The target was a PAS domain-containing protein from the Bacteroidota/Chlorobiota group, and the sequence used may be only one domain of it. PAS domains are widespread sensory modules.

Target sequence: MTTPTPSVSIPDFGSASKSESPHVPVLTLDREGTIQDSNEPARRALEYSSEDSIDPCFFSHVHGRNLQRVMRDLAHMVSHRKQRARWLLRLRTGNGRWRWYRAVARNHLDHSSATIQVHLRPL

The starting design was a minibinder of 87 residues.

Starting design: MEEEFKVKVVIKDEDGDLVKTEKLTVEELIKLLKENKKELKVKEIEINDNYAVAEIKIGDKPIFLWANFKNPEDKEDFLQVKKFILQ

Computed backbone of the complex, before any changes:
């Protein structure tokens, strides 16, 4: 097994639309609701250790009582009929418990990254 | 060309926890629904030219369906599911 050298990586200001504050937990979804990226604050807010994998299906983490609203709002974003959604939802954390989050999803599907960005704030 | 239209199916339990996530073809999804028809209830369904989103129940378990249509043929395929669950 070869381990990549942790050499200096050149910052890419244009990649993944990562222009937000590094303090804000952010999940980046594609049009299928698949988590393409999670920043370090998001991993902490969702209680995942650095060694844990996060189930890439966003819907898997959403409590069943919240899921229909989330699915409908995201479908509306994919059809370009919605630019923003606000949710009060429960997410299953990496520690296996439910936690409440205030979430704001922003539709960047018309951007080159073709993503939906979900900002999370644990309550 | 090798992409077969599939529906994302998310199964939760009565407490809101994940039971299973899978992608099923229309044929596979209809088979699942037929096998559980006696306990099947429809909560809501929304279908347009671009997507389908539905919540149904089999027994006490909510099941969520999610599909993005890449073309009109995908929608036609999904309408077979709609006809079955609304009968």
């Amino acid at each position: 097994m070869t381990t990549p050298t942790p050499s200096v990586s050149i910052p890419d200001f244009g990649s993944a639309s990562k222009s937000e504050s590094p303090h804000v937990p952010v999940l980046t979804l594609d049009r299928e609701g698949t988590i393409q990226d999670s920043n370090e604050p998001a991993r902490r807010a969702l209680e995942y250790s650095s060694e844990d994998s996060i189930d890439p299906c966003f819907f898997s983490h959403v409590h069943g009582r919240n899921l229909q609203r989330v699915m409908r709002d995201l479908a509306h974003m994919v059809s370009h009929r919605k630019q923003r959604a606000r949710w009060l939802l429960r997410l299953r954390t990496g520690n296996g418990r439910w936690r409440w989050y205030r979430a704001v999803a922003r539709n960047h599907l018309d951007h080159s990254s073709a993503t939906i960005q979900v900002h999370l704030r644990p309550l | 060309m090798e992409e077969e239209f599939k529906v994302k199916v998310v199964i939760k339990d009565e407490d809101g926890d994940l039971v299973k996530t899978e992608k099923l073809t229309v044929e596979e999804l209809i088979k699942l629904l037929k096998e559980n028809k006696k306990e099947l209830k429809v909560k809501e369904i929304e279908i347009n030219d671009n997507y389908a989103v539905a919540e149904i129940k089999i027994g006490d378990k909510p099941i969520f369906l999610w599909a993005n249509f890449k073309n009109p043929e995908d929608k036609e395929d999904f309408l077979q599911v709609k006809k079955f669950i609304l009968q």

Everything reported here, from the shapes of the complexes to the ranking of the variants, was computed by a model rather than measured, so whether any of these designs binds is unknown.

In its modelled pose, the starting design laid a sheet of strands over the target's helical segment from Phe59 to Ser79. At the center, the binder's Phe64 rested on the target's Gly64, Leu67, Gln68 and Met71, while the binder's Trp66 covered the target's Phe59, Met71, Leu74 and Ala75. At one end, the binder's Tyr51 lay against the target's Ala75, His76 and Ser79 and hydrogen-bonded to His76. At the other, the binder's Lys12 reached the backbone of the target's Phe59, Ser60 and Val62, and the binder's Asp17 paired with the target's Arg92. The binder's Glu44 and Glu46 both formed salt bridges with the target's Arg72. This design served as the first template.

The first variant combined three edits: aspartate 17 to asparagine, leucine 18 to asparagine and tryptophan 66 to glutamine. Together they were predicted to be deleterious, and the template stayed as it was. In the binder's loop, Asn17 kept a hydrogen bond to the target's Arg92 but lost the salt bridge and the contacts with Trp98. Asn18 still touched the target's Ser60. On the last strand, Gln66 held on to the target's Phe59 and Met71, gaining a hydrogen bond to the Met71 backbone, but gave up Leu74 and Ala75. A likely reason is that a smaller, polar side chain covered this greasy patch less well than tryptophan.

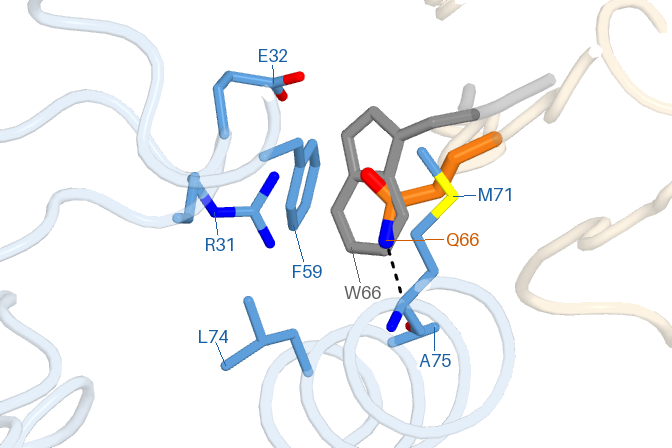
Tryptophan 66 to glutamine, with the old side chain in gray, the new one in orange and the target's Arg31, Glu32, Phe59, Met71, Leu74 and Ala75 in blue. Throughout, dashed lines are the polar contacts of just the one model drawn; the text goes by what most predictions agree on, which may be fewer bonds.

The next variant carried leucine 18 to isoleucine, tyrosine 51 to arginine and phenylalanine 64 to glutamate. It was expected to be a much weaker binder, and none of its edits was kept. The model did not settle on a reliable placement, so the new contacts cannot be read. In the template, the binder's Phe64 sat on a largely nonpolar stretch of the target and its Tyr51 beside the target's His76. Putting charge at both places probably cost favorable contact, though the trial cannot divide the blame.

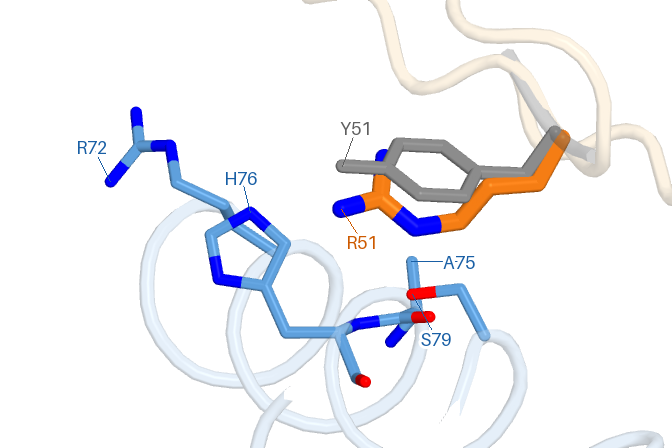
Tyrosine 51 to arginine, laid onto the earlier design's pose, near the target's Arg72, Ala75, His76 and Ser79.

A third variant brought together aspartate 17 to glutamate, alanine 54 to phenylalanine and phenylalanine 64 to methionine. The set was computed to be highly unfavorable, leaving the template unchanged. Glu17 in the binder reproduced every contact of the aspartate, including the salt bridge with the target's Arg92. Phe54 found no lasting partner on the target, and Met64 kept Leu67, Gln68 and Met71 but not Gly64. The backbone hydrogen bond between the binder's Gly16 and the target's Gly64 also disappeared. These modest losses do not fully explain so large a drop.

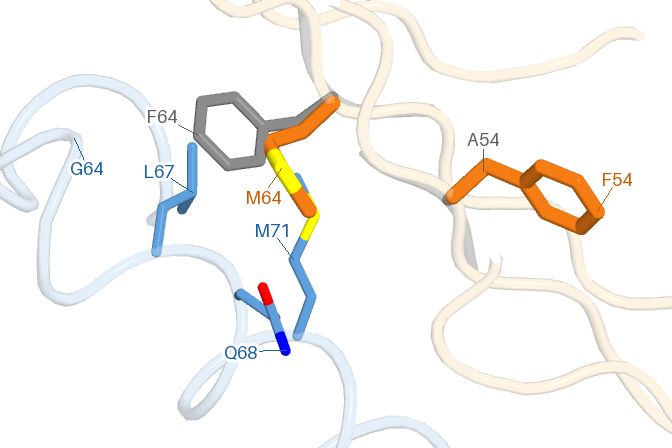
Phenylalanine 64 to methionine and alanine 54 to phenylalanine, with the target's Gly64, Leu67, Gln68 and Met71.

Glutamate 55 to alanine and phenylalanine 64 to leucine were then tried as a pair. They were predicted to impair binding, and the template was retained. Residue 55 sat at the margin, with only a faint touch on the target's Gln68 before and after. Leu64 still met the target's Leu67, Gln68 and Met71 but no longer Gly64, and hydrogen bonds from the binder's Thr21 and Glu46 to the target's Ser60 and His76 were lost. Leucine is nonpolar but smaller than phenylalanine, which may have left the center less well filled.

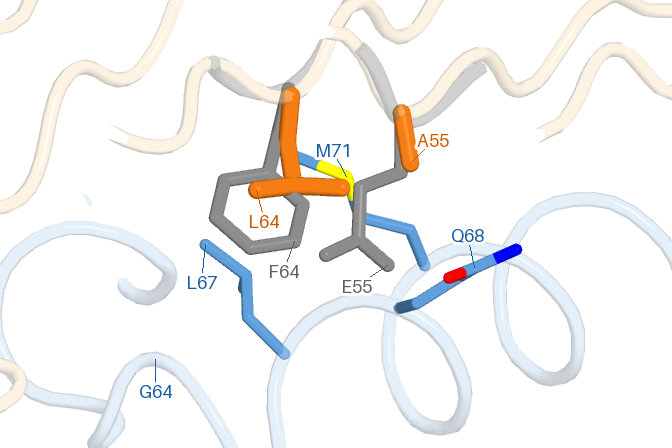
Phenylalanine 64 to leucine and glutamate 55 to alanine, with the target's Gly64, Leu67, Gln68 and Met71.

Another variant held valine 53 to methionine, alanine 54 to threonine and tryptophan 66 to leucine. Binding was predicted to diminish sharply, so the template did not change. Met53 in the binder spread its contact from the target's Met71 to Gln68 and Arg72 as well, while Thr54 lost the slight touch on Gln68. Leu66 kept only the target's Phe59 of the four residues that tryptophan had covered. That lost nonpolar contact is a plausible cause, and a new salt bridge between the binder's Lys23 and the target's Glu32 did not make up for it.

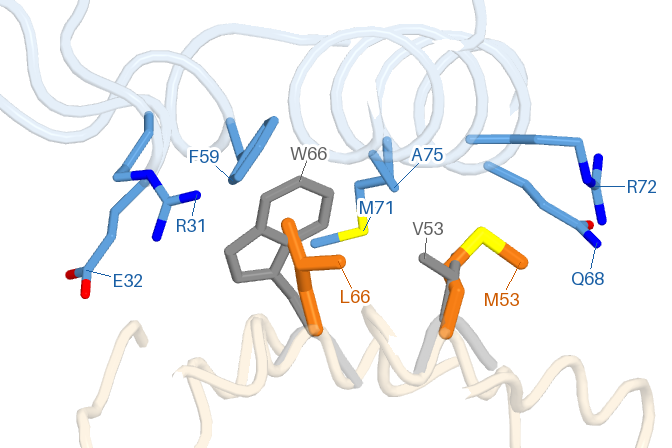
Tryptophan 66 to leucine and valine 53 to methionine, with the target's Arg31, Glu32, Phe59, Gln68, Met71, Arg72 and Ala75.

Lysine 12 to arginine, tyrosine 51 to tryptophan and glutamate 55 to leucine made up the following variant. It was predicted to be strongly deleterious and was set aside. Arg12 still hydrogen-bonded to the backbone of the target's Phe59 and Val62, but not to that of Ser60, and it left Gly64. Trp51 remained against the target's Ala75 and His76 without the tyrosine's hydrogen bond to His76. Leu55 stayed marginal. Arginine keeps lysine's charge but is bulkier, so it may have fitted this backbone-lined site less well.

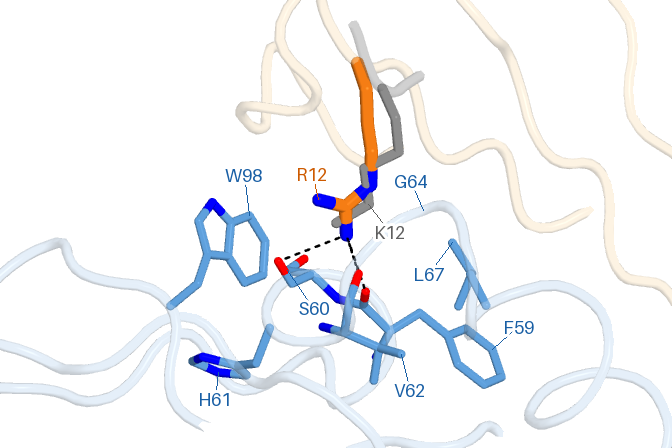
Lysine 12 to arginine, with the target's Phe59, Ser60, His61, Val62, Gly64, Leu67 and Trp98.

Lysine 12 to arginine came up again, now alongside phenylalanine 64 to histidine. The pair was computed to be unfavorable, and the template carried on unaltered. Arg12 showed the same reduced set of backbone hydrogen bonds. His64 touched the target's Leu67 and Met71 and hydrogen-bonded to Gln68, but lost Gly64. Backbone hydrogen bonds from the binder's Asp15 and Gly16 to the target's His63 and Gly64 vanished too. Histidine is aromatic yet polar, which probably suited the nonpolar part of this site less than phenylalanine did.

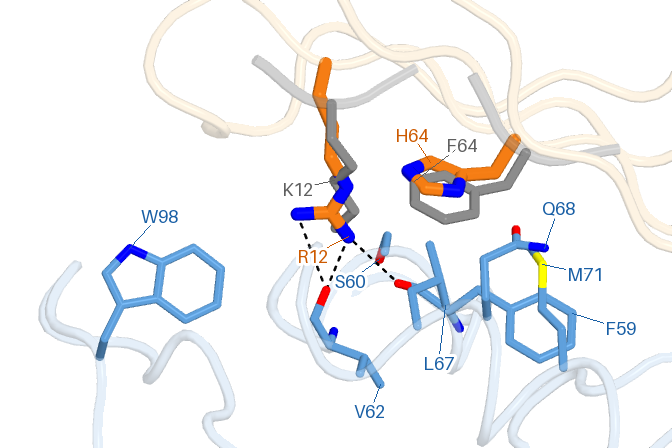
Lysine 12 to arginine and phenylalanine 64 to histidine, with the target's Phe59, Ser60, Val62, Leu67, Gln68, Met71 and Trp98.

In the next variant, tyrosine 51 became tryptophan, leucine 65 became lysine and tryptophan 66 became asparagine. This was expected to be a far weaker binder, and the template was kept. No dependable placement emerged, so nothing can be said about the new contacts. Leu65 had only grazed the target's Met71, whereas Trp66 had covered several nonpolar target residues. A small polar asparagine would be a poor substitute there, although the other edits may have contributed.

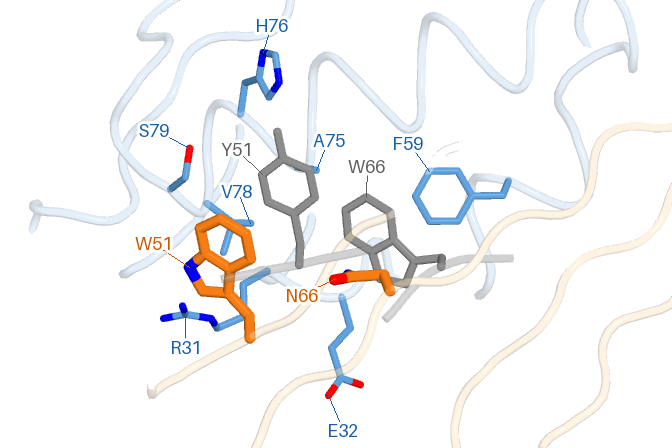
Tryptophan 66 to asparagine and tyrosine 51 to tryptophan, with the target's Arg31, Glu32, Phe59, Ala75, His76, Val78 and Ser79.

Aspartate 17 to tyrosine, glutamate 55 to leucine and asparagine 68 to aspartate followed. The variant was predicted to impair binding severely, and none of the three entered the template. Tyr17 leaned on the target's Arg92 and Trp98 but could not replace the salt bridge with Arg92. Leu55 gained contact with the target's Gln68. On the last strand, Asp68 exchanged a hydrogen bond to the Arg31 backbone for a salt bridge with that same arginine, but it also came near the target's Glu32, whose like charge may have offset the gain.

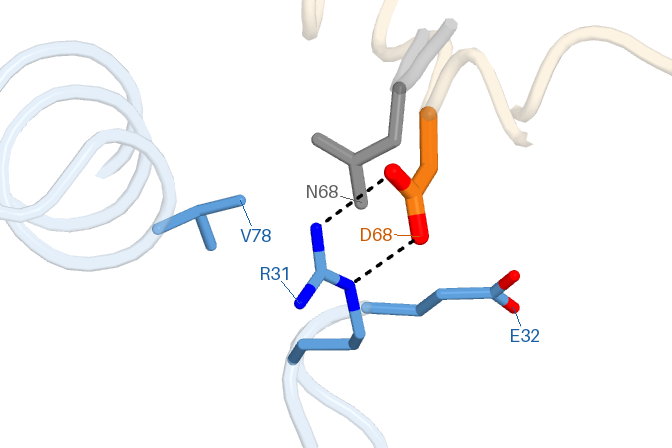
Asparagine 68 to aspartate, with the target's Arg31, Glu32 and Val78.

Glycine 16 to glutamine was then combined with phenylalanine 64 to serine. The two were computed to be very unfavorable, and the template remained in place. Gln16, in the binder's loop, lost the backbone pairing with the target's Gly64 and made no steady contact of its own. Ser64 hydrogen-bonded to the target's Gln68 and touched Met71, but gave up Gly64 and Leu67. Serine is probably too small and too polar to fill the space left by phenylalanine.

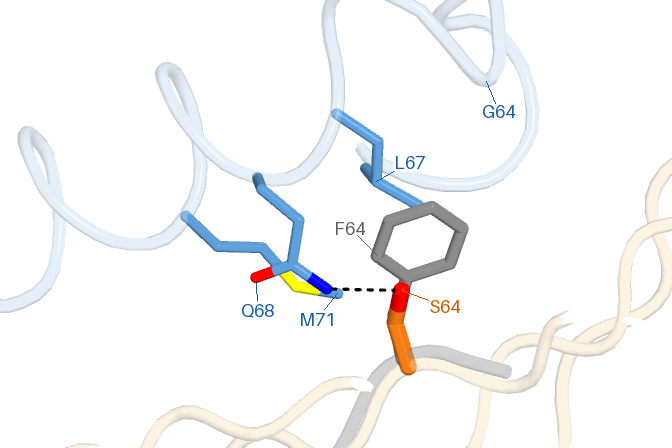
Phenylalanine 64 to serine, with the target's Gly64, Leu67, Gln68 and Met71.

A further variant joined glycine 16 to proline with tyrosine 51 to leucine. A large loss of binding was predicted, so neither edit was retained. The whole binder shifted on the target. Pro16 lost the backbone pairing with the target's Gly64, Lys12 lost all three of its backbone hydrogen bonds, and Leu51 met the target's Ala75 and Val78 but not His76 or Ser79. Proline has no backbone NH and is rigid, which may have disturbed the loop, but the shift prevents a firm assignment.

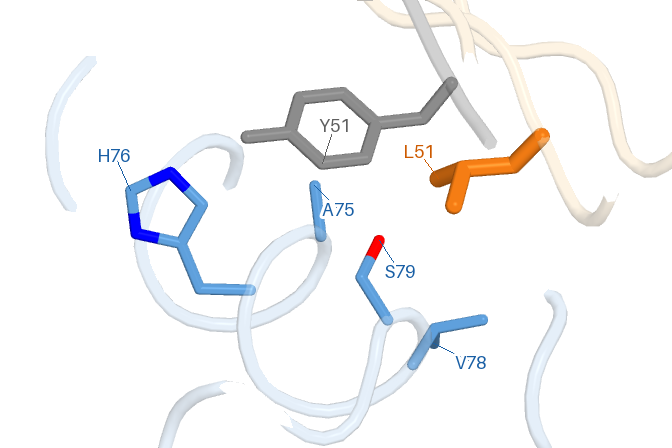
Tyrosine 51 to leucine, with the target's Ala75, His76, Val78 and Ser79.

Lysine 12 to leucine and glutamate 44 to leucine were tested together. The pair was predicted to be highly deleterious, and the template held. Leu12 made none of lysine's hydrogen bonds to the backbone of the target's Phe59, Ser60 and Val62, and only brushed Gly64. Leu44 stayed against the target's Gln68 and Arg72 but lost the salt bridge with Arg72. Both edits removed a charged group that had a partner, which likely explains much of the loss.

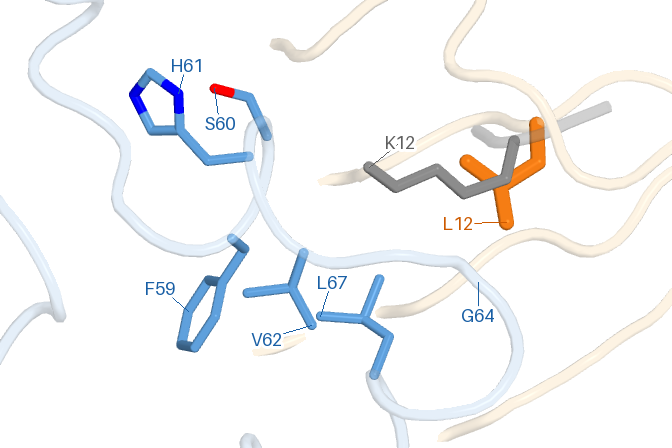
Lysine 12 to leucine, with the target's Phe59, Ser60, His61, Val62, Gly64 and Leu67.

Then came aspartate 15 to glutamate, glutamate 55 to aspartate and leucine 65 to isoleucine. These were expected to give a weaker binder, and the template was not updated. Glu15 kept the backbone hydrogen bond to the target's His63, Ile65 still only grazed Met71, and Asp55 moved closer to Gln68. The binder's Glu44, however, let go of Gln68. The edits were conservative, and the contacts offer no clear reason for the decline.

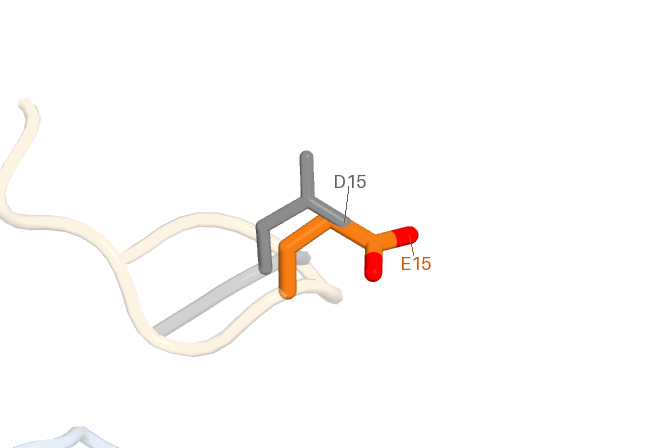
Aspartate 15 to glutamate, with no target residue close enough to be drawn.

The variant after that contained aspartate 17 to glutamate, glutamate 55 to aspartate and phenylalanine 64 to leucine. It was predicted to diminish binding greatly, and the template stood. Glu17 again matched aspartate's contacts with the target's Arg92 and Trp98, and Asp55 settled on Gln68. Leu64 again lost Gly64, while hydrogen bonds from the binder's Thr21 and Glu46 to the target disappeared. The smaller side chain at the center is a possible factor, but the size of the drop is not explained.

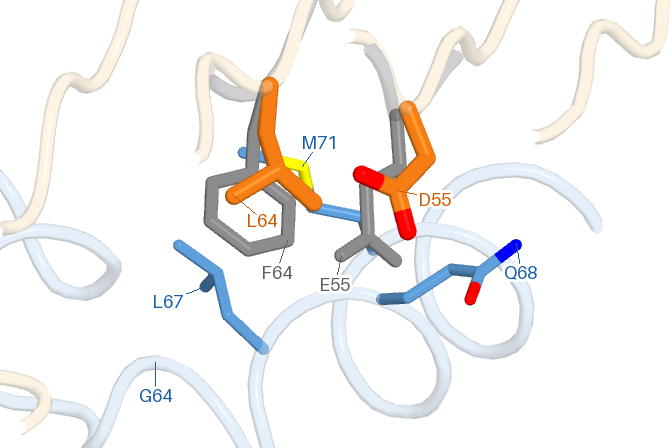
Phenylalanine 64 to leucine and glutamate 55 to aspartate, with the target's Gly64, Leu67, Gln68 and Met71.

Alanine 54 to lysine, glutamate 55 to tyrosine and tryptophan 66 to isoleucine formed the next set. It was computed to be strongly unfavorable and left the template untouched. Lys54 found no steady partner, whereas Tyr55 lay on the target's Gln68. Ile66 covered the target's Phe59 and Met71 but not Leu74 or Ala75. Isoleucine is nonpolar but much smaller than tryptophan, so reduced coverage may have played a part.

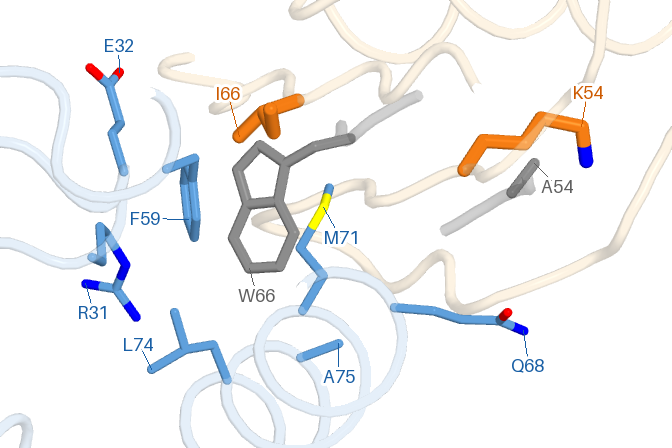
Tryptophan 66 to isoleucine and alanine 54 to lysine, with the target's Arg31, Glu32, Phe59, Gln68, Met71, Leu74 and Ala75.

Lysine 8 to isoleucine, on the first strand, was paired with threonine 21 to histidine, on the second. Together they were predicted to improve binding, and both were carried into a new template. Ile8 gave up lysine's hydrogen bond to the backbone of the target's Glu32 and rested against that residue instead. His21 traded a hydrogen bond with the target's Ser60 for one with Asp55, and also touched Cys57 and Ser60. The binder's Lys23 gained a salt bridge with Glu32. Histidine offers more surface than threonine and can hydrogen-bond to an acid, which may have helped, though the share of each edit is unknown.

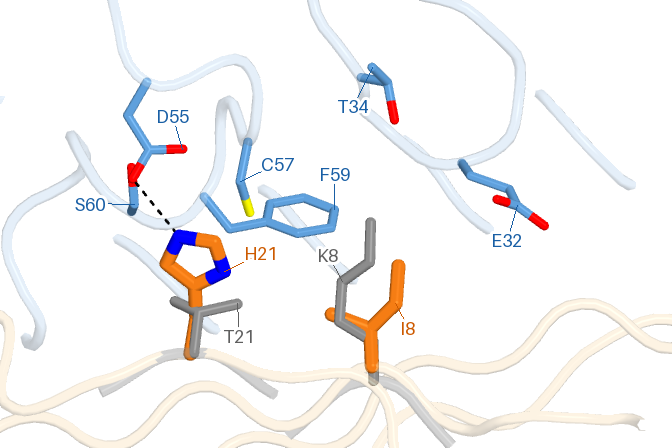
Threonine 21 to histidine and lysine 8 to isoleucine, with the target's Glu32, Thr34, Asp55, Cys57, Phe59 and Ser60.

On this new template, leucine 18 to valine, tryptophan 66 to methionine and asparagine 68 to leucine were introduced. The trio was predicted to be beneficial, and all three edits joined the template. Val18 kept the contact with the target's Ser60. Met66 held Phe59, Met71 and Leu74 and added Glu32, while releasing Ala75 and Val78. Leu68 lost the hydrogen bond to the Arg31 backbone but covered Arg31, Glu32, Ala75 and Val78, taking over the two residues that position 66 had released. The added nonpolar contact at position 68 is a reasonable explanation, though not an isolated one.

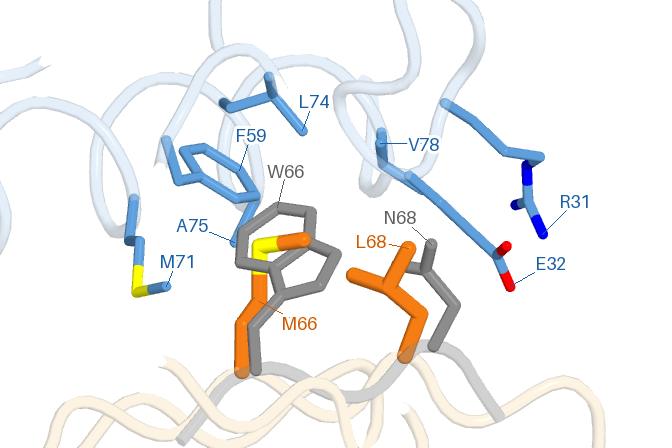
Tryptophan 66 to methionine and asparagine 68 to leucine, with the target's Arg31, Glu32, Phe59, Met71, Leu74, Ala75 and Val78.

Isoleucine 8 to leucine, glycine 16 to alanine and tyrosine 51 to lysine were tried on the updated template. The variant was expected to be a much weaker binder, and the template was left alone. Leu8 kept the target's Phe59 but lost Glu32, and Ala16 lost the backbone pairing with Gly64. Lys51 touched only Ala75, where tyrosine had also met His76 and Ser79 and hydrogen-bonded to His76 and Arg81. Lysine lacks an aromatic ring and brings a positive charge near Arg81, so it was probably a poor match.

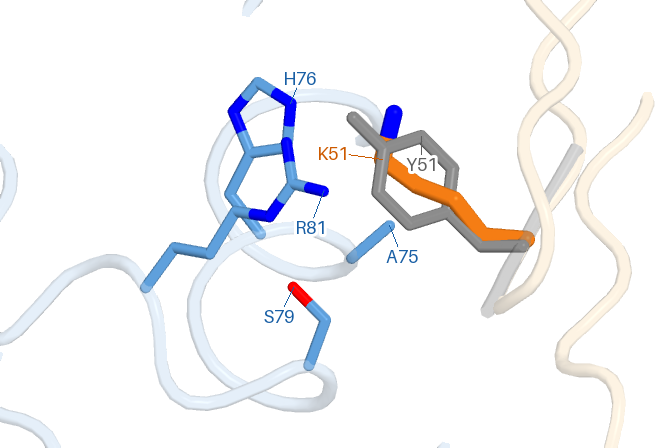
Tyrosine 51 to lysine, with the target's Ala75, His76, Ser79 and Arg81.

The best design overall was therefore the starting design with five edits: lysine 8 to isoleucine, leucine 18 to valine, threonine 21 to histidine, tryptophan 66 to methionine and asparagine 68 to leucine. It was predicted to be a stronger binder than the starting design, with a confidently modelled interface.

Final design: MEEEFKVIVVIKDEDGDVVKHEKLTVEELIKLLKENKKELKVKEIEINDNYAVAEIKIGDKPIFLMALFKNPEDKEDFLQVKKFILQ

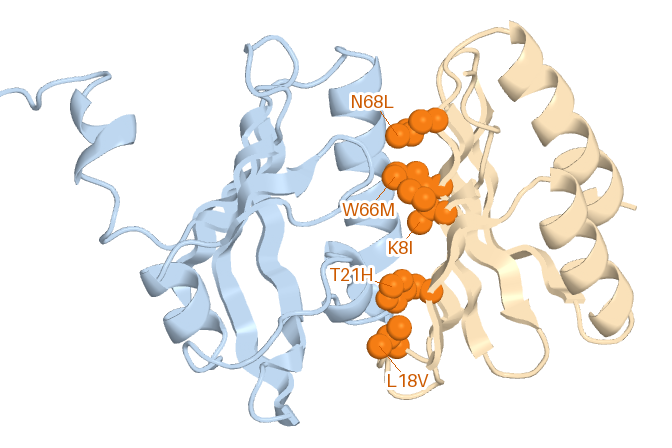
The whole final complex, with the target in pale blue, the binder in pale orange and the side chains that differ from the start as orange spheres.

Taken together, the predictions favored a binder that covers the target's helical segment with nonpolar side chains and frames it with matched polar and charged ones. Because every variant combined edits, these lessons remain tentative for any single position. At binder position 64, phenylalanine was never bettered: methionine, leucine, histidine, serine and glutamate all appeared only in losing variants. Position 66 called for a long nonpolar side chain. Tryptophan served at first and methionine was part of an improvement, while glutamine, asparagine, leucine and isoleucine came with losses. Leucine at position 68 complemented methionine at 66, whereas aspartate there sat close to the target's Glu32.

Position 51 favored tyrosine, which combines an aromatic ring with a hydrogen bond to the target's His76; arginine, lysine, leucine and tryptophan all accompanied large predicted losses. Position 12 favored lysine, which reached the target's backbone more fully than arginine and far more than leucine. An acid at position 17 suited the target's Arg92, and acids at 44 and 46 suited Arg72, though glutamate at 17 kept the contacts without appearing in a better design. Glycine at 16 preserved a backbone pairing that glutamine, proline and alanine all lost. Histidine at 21, near the target's Asp55, and isoleucine at 8 belonged to an improved pair.

The predictions thus advised against polar or undersized side chains at the center, positive charge at position 51, loss of the charged partners at 12 and 44, and substitution of the loop glycine.